The binder covers a stretch of β-strands on the molecular chaperone GrpE from Gammaproteobacteria, a surface where valines and isoleucines lie among a histidine and acidic side chains. The binder is a nanobody, and residues are numbered sequentially along each chain, not by an antibody scheme. Every structure and outcome here is computed, not measured.

Target sequence: MQPQTKQEIKVPKMYLTILNHLYEIERKVGDLDEFKKITRNIEKIKNAFLLEDGNEISYEDPMGQKFDETRLDLEAHIVGTNTENLEVIDVVKPIIRVKNQLLGRSYVVQRGIVSVESK

Starting nanobody: QVQLVESGGGLVRPGGSLRLSCAASGSTSSIHIMGWYRQAPGKQRELVARILSSGRTTYADSVKGRFTISRDNAKNAVYLQMNSLKPEDTAVYYCNALAYDETFVEYWGQGTQVTVSS

Predicted structure:
């Protein structure tokens, strides 16, 4: 993916608010077996956010992903003293990214806020 | 700001049980991880158990199967049920919380003494 150009994409603040709350709902619903059917509706809402000029915005859950210094899309707190083989164990905020499929471009609007631990 | 207050420590014979409690007060909605650490005389503080806001738990190998961490979100409290206690479990036990509000902040309680001796 190409880095962001100088031309800024306008992101409504309300979109960020809604996407962060939708992430929290998805996480809570996913923990409750009786509500797993609702997860599909959450996914459809998540994927309906569109911006100008063919840009799309969505959140991404980094839970369980590997962390190292190449992850510019994350802000991490290391739990414990071992810094090798770090993985995401807790997600405070998801990654929010704008993508343009036609232009092959993407950029991070909100870094994921996470805790990481060696293992 | 968050304040953590531990209780439930004491003297117990080997094989006995204790239940530790940690009450959180203040800006508790910002807490994401809570847990228990312990420090024995002359040793470094070590993780005992941790519970995430999701309910996922992690235990030190030395306490697996004997200790159980749980939380009560309505009371902003975390508990450590310690069964089958051994003299090696003797330590000051500290409640710990990791919070996020624009930055990560770690909070510690004052500690509660657990002594296991015959």
């Amino acid at each position: 993916m190409q880095p962001q150009t100088k031309q800024e994409i306008k992101v409504p603040k309300m979109y960020l608010t809604i996407l962060n709350h939708l992430y929290e709902i998805e996480r809570k619903v996913g923990d409750l077996d009786e509500f797993k059917k609702i997860t599909r509706n959450i996914e459809k809402i998540k994927n309906a956010f569109l911006l100008e000029d063919g840009n799309e915005i969505s959140y991404e859950d980094p839970m369980g992903q590997k962390f190292d210094e190449t992850r510019l899309d994350l802000e991490a707190h290391i739990v414990g003293t071992n810094t090798e083989n770090l993985e995401v164990i807790d997600v405070v905020k998801p990654i929010i990214r704008v993508k343009n499929q036609l232009l092959g471009r993407s950029y991070v609007v909100q870094r994921g806020i996470v805790s990481v631990e060696s293992k | 700001q968050v304040q953590l207050v531990e209780s439930g420590g004491g003297l117990v014979r080997p094989g006995g049980s204790l239940r530790l409690s940690c009450a959180a007060s203040g800006s508790t909605s910002s807490i994401h991880i809570m847990g228990w650490y312990r420090q024995a005389p002359g040793k470094q503080r070590e993780l005992v158990a941790r519970i995430l806001s999701s309910g996922r738990t992690t235990y030190a190998d030395s306490v697996k199967g004997r200790f159980t961490i749980s939380r009560d979100n309505a009371k902003n409290a975390v508990y450590l049920q310690m069964n089958s206690l051994k003299p090696e479990d003797t330590a000051v036990y500290y409640c710990n919380a990791l919070a996020y509000d624009e930055t990560f902040v770690e909070y510690w309680g004052q500690g509660t003494q657990v002594t296991v001796s015959s």

Each mutant is made from the best design so far and compared with it.

Problem: Tyr100, in the binder's CDR3 loop, rests against the target's Val92 and Ile113. Sort Tyr100Leu into one of three bins: stronger binder, weaker binder, or no change.

Solution: Weaker binder, by prediction. The mutant has no dependable modeled placement, so its contacts are unknown. Leucine is hydrophobic too, but may lack the reach and flat face that let tyrosine cover this patch. Tyr100 stays.

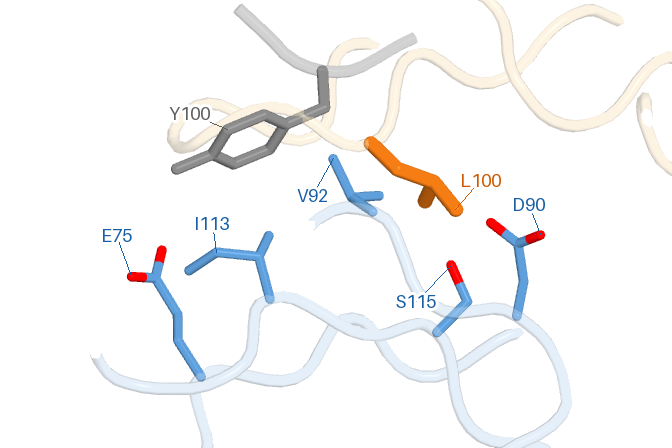
Tyr100Leu laid onto the earlier design's pose near target Val92 and Ile113, with the old side chain gray, the new one orange and target residues blue. In every panel, a dashed line is a polar contact in that particular model; a bond that most other predictions lack is treated as absent in the text.

Problem: Take the same tyrosine, lying on target Val92 and Ile113. Is Tyr100Lys positive, negative, or null for affinity?

Solution: Negative, the prediction says, and again the binder's position is uncertain. Lysine has length, but a flexible, charged chain is probably a poor substitute for a ring on hydrophobic ground. We keep the tyrosine.

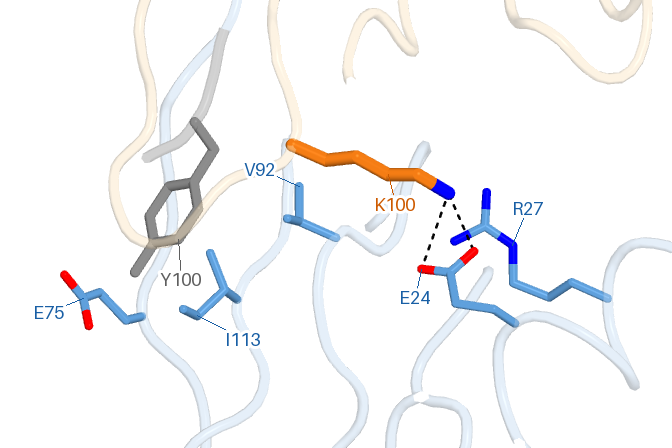
Tyr100Lys, with target Glu75, Val92 and Ile113.

Problem: The binder's Ser54, in CDR2, has no lasting target contact. In CDR3, Leu98 leans on target His77, and Tyr100 on Val92 and Ile113. Would Ser54Phe/Leu98Phe/Tyr100Thr hurt the binder's grip?

Solution: Yes, it is predicted to weaken binding, and no reliable arrangement emerges. Losing the Tyr100 ring would fit the earlier results, but either new phenylalanine could also contribute. None of these replacements is kept.

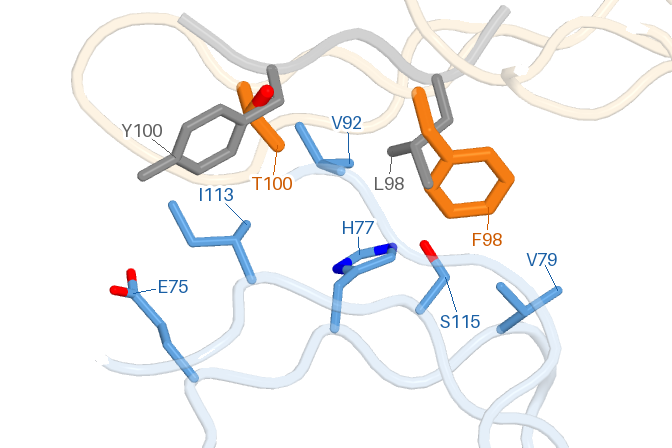
Tyr100Thr and Leu98Phe, with target His77, Val92 and Ile113.

Problem: Glu106, in the binder's CDR3, makes no consistent contact with GrpE. Would Glu106Tyr hurt how this binder sticks?

Solution: No, it is predicted to help. Tyr106 lies against target His77 and hydrogen-bonds to it. A ring with a hydroxyl suits histidine, which is both flat and polar, and that likely explains the gain. Elsewhere, binder Arg56 comes near the like-charged target Lys119, but the mutant still becomes the best design so far.

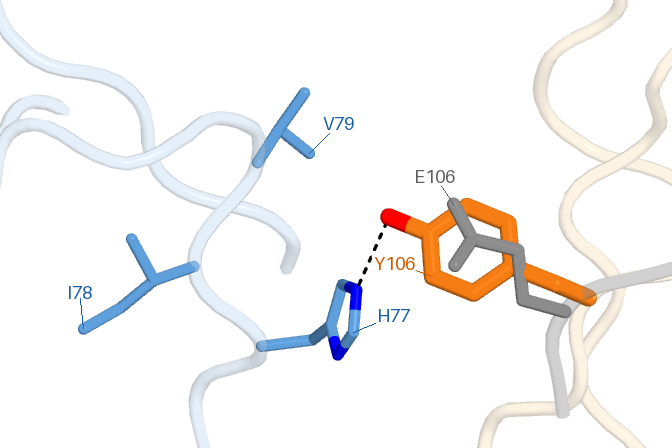
Glu106Tyr, with target His77, Ile78 and Val79.

Problem: The binder's Phe104, also in CDR3, nestles among target His77, Val92 and Ile113. Does Phe104Ile make a stronger binder, a weaker one, or no change?

Solution: A much weaker binder is predicted, with no trustworthy placement on the target. The phenyl ring spans residues from separate strands, which the shorter, branched isoleucine probably cannot do. Phe104 stays.

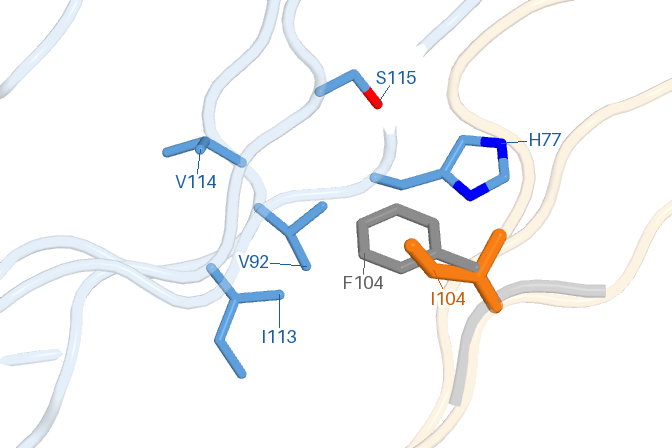
Phe104Ile laid onto the earlier design's pose, with target His77, Val92 and Ile113.

Problem: Ile33, in the binder's CDR1, only grazes target Val79 and Ser115. Rate Ile33Val as positive, negative, or null for affinity.

Solution: Negative in the model, which cannot settle where the mutant sits. Such light contacts don't explain the cost of removing one carbon, though isoleucine may help support the neighboring loops. We keep Ile33.

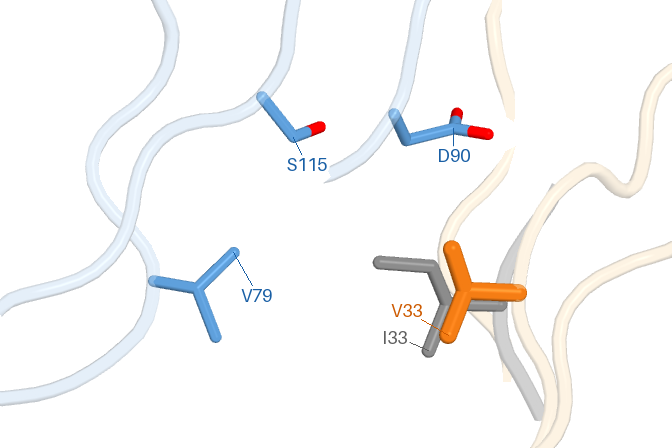
Ile33Val, with target Val79, Asp90 and Ser115.

Problem: Next door, the binder's His32 hydrogen-bonds to target Asp90 and presses against Asp90 and Val92. Would His32Arg hurt the grip?

Solution: No, the predicted grip improves. Arg32 keeps that packing, forms a salt bridge with Asp90 and hydrogen-bonds to the backbone of target Val91. Its length and dependable positive charge likely suit this acidic spot better than histidine. Elsewhere, binder Arg50 settles against target Val79, while binder Ser53 loses a hydrogen bond to Asp90. This is now the best design so far.

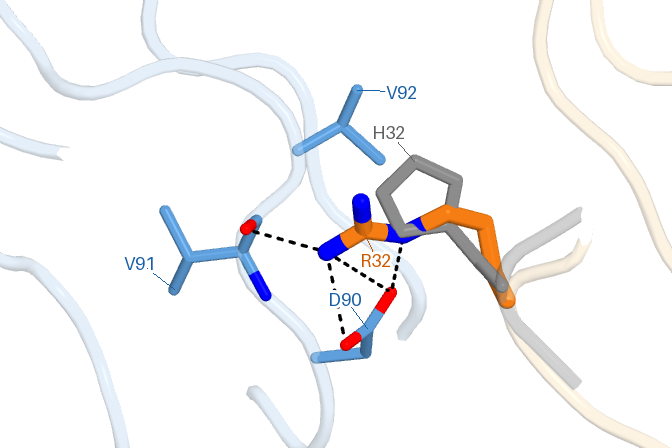
His32Arg, with target Asp90, Val91 and Val92.

Problem: The binder's Ser29 and Met34, in CDR1, and Thr103, in CDR3, all lack steady contact with the target. Would Ser29Asp/Met34Thr/Thr103Gly hurt how it sticks?

Solution: No, the prediction shows no real effect. None of the new side chains engages GrpE, although binder Ser53 regains its hydrogen bond to target Asp90. A tie could hide effects that cancel. The replacements are not carried forward.

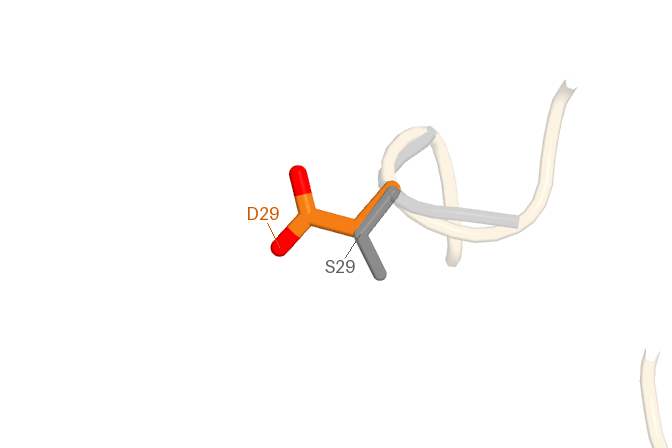
Ser29Asp, with no target residue close enough to be drawn.

Problem: Now consider just the binder's Met34, which has no regular partner on GrpE. Which bin takes Met34Thr: stronger, weaker, or no change?

Solution: No change is predicted. Thr34 also stays clear of the target. Binder Ser53 regains its bond to target Asp90 and binder Arg50 slips off target Val79, with no apparent net benefit. Met34 remains for this round.

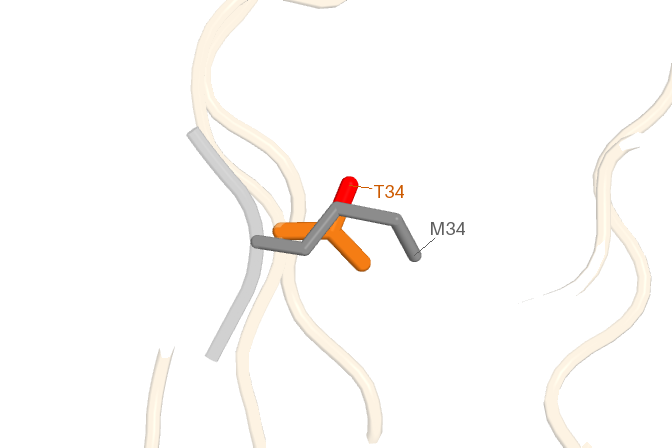
Met34Thr, with no target residue near enough to show.

Problem: The binder's Ser29 likewise sits outside the contact surface. Is Ser29Asp alone positive, negative, or null for affinity?

Solution: Null, going by the prediction. The aspartate finds no target partner, so its charge probably just faces water. We keep the serine.

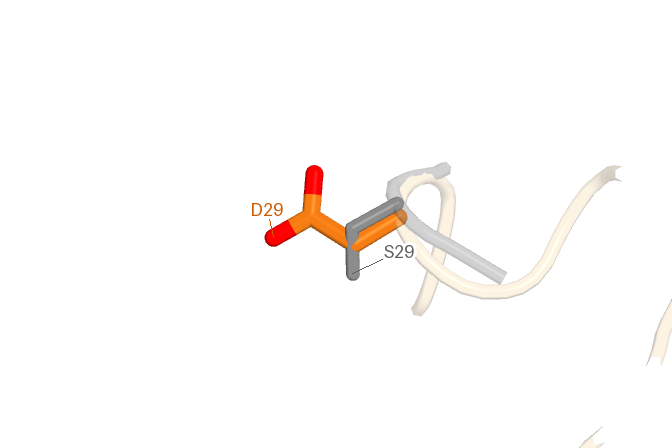
Ser29Asp, with no target residue in drawing range.

Problem: Thr103 neighbors the binder's Phe104 but has no stable hold on the target itself. Would Thr103Gly hurt the grip?

Solution: No, predicted binding holds steady. Glycine adds no contact, and the loop seems to tolerate losing the side chain. Each part of the earlier triple is therefore about neutral alone. Thr103 stays.

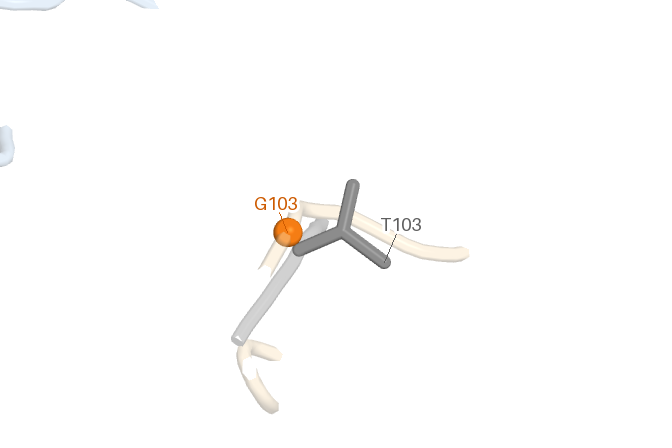
Thr103Gly, with no target residue close enough to appear.

Problem: In the best design so far, the binder's CDR2 residue Ser53 has no persistent target contact. Would Ser53Tyr hurt how it sticks?

Solution: No, little effect is predicted. Tyr53 merely brushes target Lys28 and Asp90, probably burying too little surface to matter. The replacement is dropped.

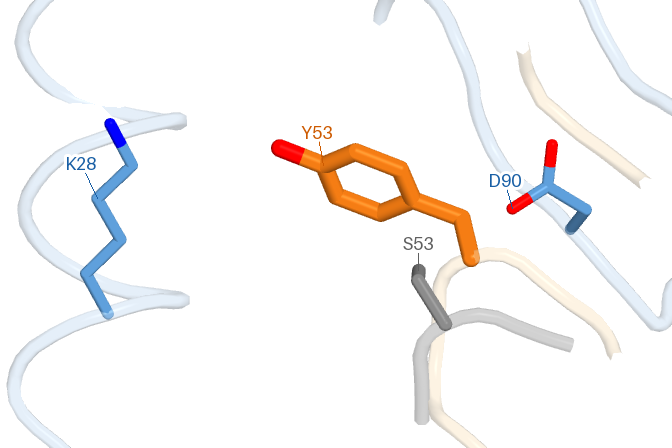
Ser53Tyr, with target Lys28 and Asp90.

Problem: The binder's Met34 in CDR1, and Ser53 and Ser54 in CDR2, have no firm contacts with GrpE. Sort Met34Thr/Ser53Arg/Ser54Asp into stronger, weaker, or no change.

Solution: Stronger, by prediction. Thr34 stays off the target, Arg53 skims target Asp90, and Asp54 skims target Met63. Binder Arg56 gains a hydrogen bond to the backbone of target Ile89, while binder Arg50 leaves Val79.

Met34Thr was neutral alone, which points toward the CDR2 pair, perhaps through extra positive charge near Asp90 or a shift in the loop. These light contacts don't settle the cause, and neither replacement can claim the credit. All three enter the best design so far.

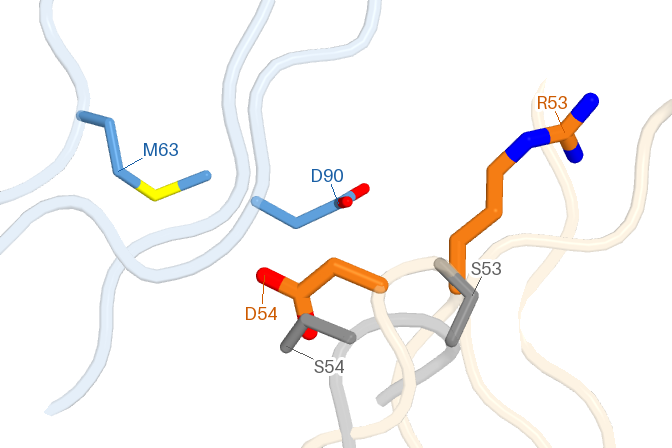
Ser53Arg and Ser54Asp, with target Met63 and Asp90.

Problem: The binder's Arg50, in CDR2, forms a salt bridge with target Glu117. Rate Arg50Asn as positive, negative, or null for affinity.

Solution: Negative, as modeled. The short, neutral Asn50 makes only glancing contact with target Val79 and Glu117. Binder Thr58 now packs and hydrogen-bonds with Glu117, and binder Leu47 meets target Gly80, but these apparently cannot make up for the lost charge pair. Arg50 stays.

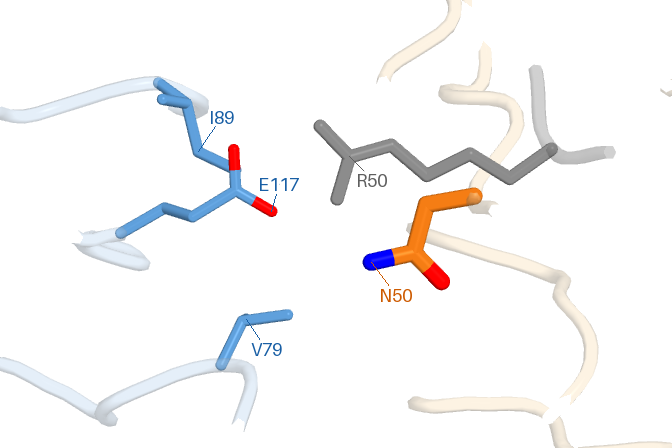
Arg50Asn, with target Val79, Ile89 and Glu117.

Problem: The binder's Arg32 pairs with target Asp90, bonds to the Val91 backbone and lies along Val92. Its Leu98 touches target His77, and its Tyr100 covers Val92 and Ile113. Would Arg32Glu/Leu98Asn/Tyr100Phe hurt the grip?

Solution: Yes, predicted binding falls sharply, and the model offers no credible placement. Glutamate could repel Asp90, asparagine gives up hydrophobic packing, and phenylalanine lacks tyrosine's hydroxyl. We can't apportion the loss, so whether Tyr100Phe alone is tolerated remains open. None is kept.

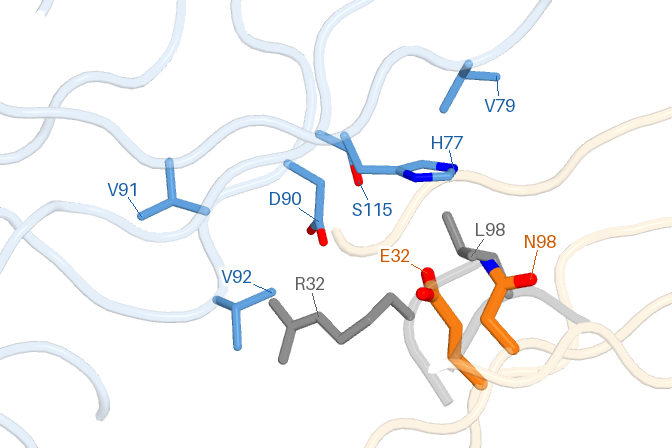
Arg32Glu and Leu98Asn laid onto the earlier design's pose, with target His77, Asp90, Val91 and Val92.

Problem: The binder's Leu98 sits against target His77, as do its Phe104 and Tyr106. Would Leu98Asp hurt how it sticks?

Solution: Yes, it is predicted to hurt a great deal, leaving the binding geometry unresolved. Aspartate can pair with histidine, but here it would probably put a charge into a sheltered, largely nonpolar cluster. Leu98 stays.

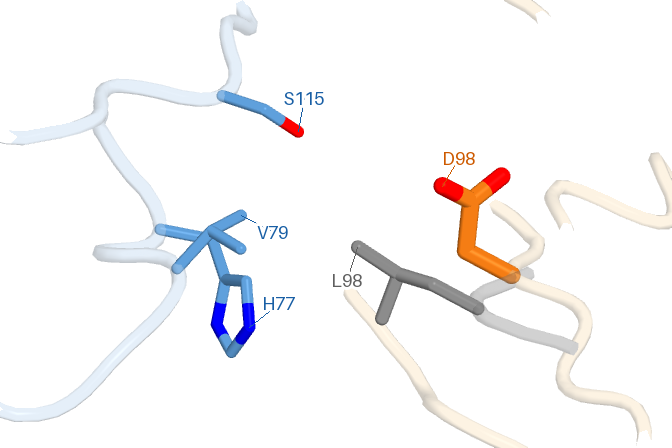
Leu98Asp, with target His77, Val79 and Ser115.

The best design overall carries His32Arg/Met34Thr/Ser53Arg/Ser54Asp/Glu106Tyr. It is predicted to bind far better than the start, with moderate confidence in its modeled interface.

Final nanobody: QVQLVESGGGLVRPGGSLRLSCAASGSTSSIRITGWYRQAPGKQRELVARILRDGRTTYADSVKGRFTISRDNAKNAVYLQMNSLKPEDTAVYYCNALAYDETFVYYWGQGTQVTVSS

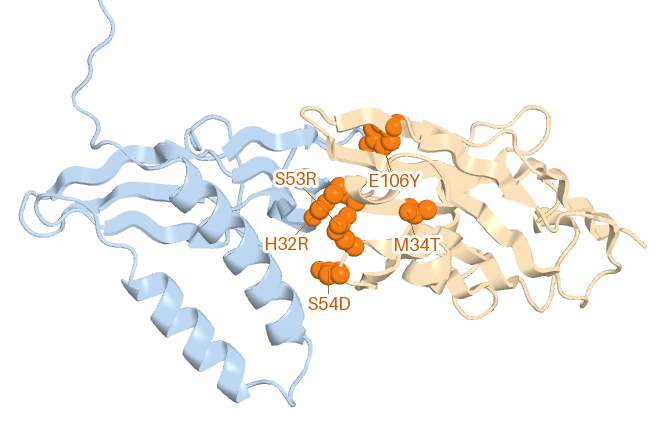
The final complex, with the target pale blue, the binder pale orange and side chains that differ from the start as orange spheres.

The predictions favor a hydrophobic, ring-rich CDR3 over the target's His77, Val92 and Ile113. That means tyrosine at binder position 100, phenylalanine at 104, leucine at 98, and a tyrosine at 106 that can both pack and hydrogen-bond with His77. Around this core they favor long, positive side chains facing the target's acids: Arg32 for Asp90 and Arg50 for Glu117. The binder's Leu52 and Arg56 round out the modeled interface at target Ile89, through packing and a backbone hydrogen bond respectively.

Binder positions 29, 34 and 103 tolerate the replacements tried, and Arg53 and Asp54 are supported only as part of a group. The predictions argue against trading the rings at 100 or 104 for aliphatic side chains, introducing lysine at 100 or aspartate at 98, trimming Ile33, or giving up the salt bridge from Arg50.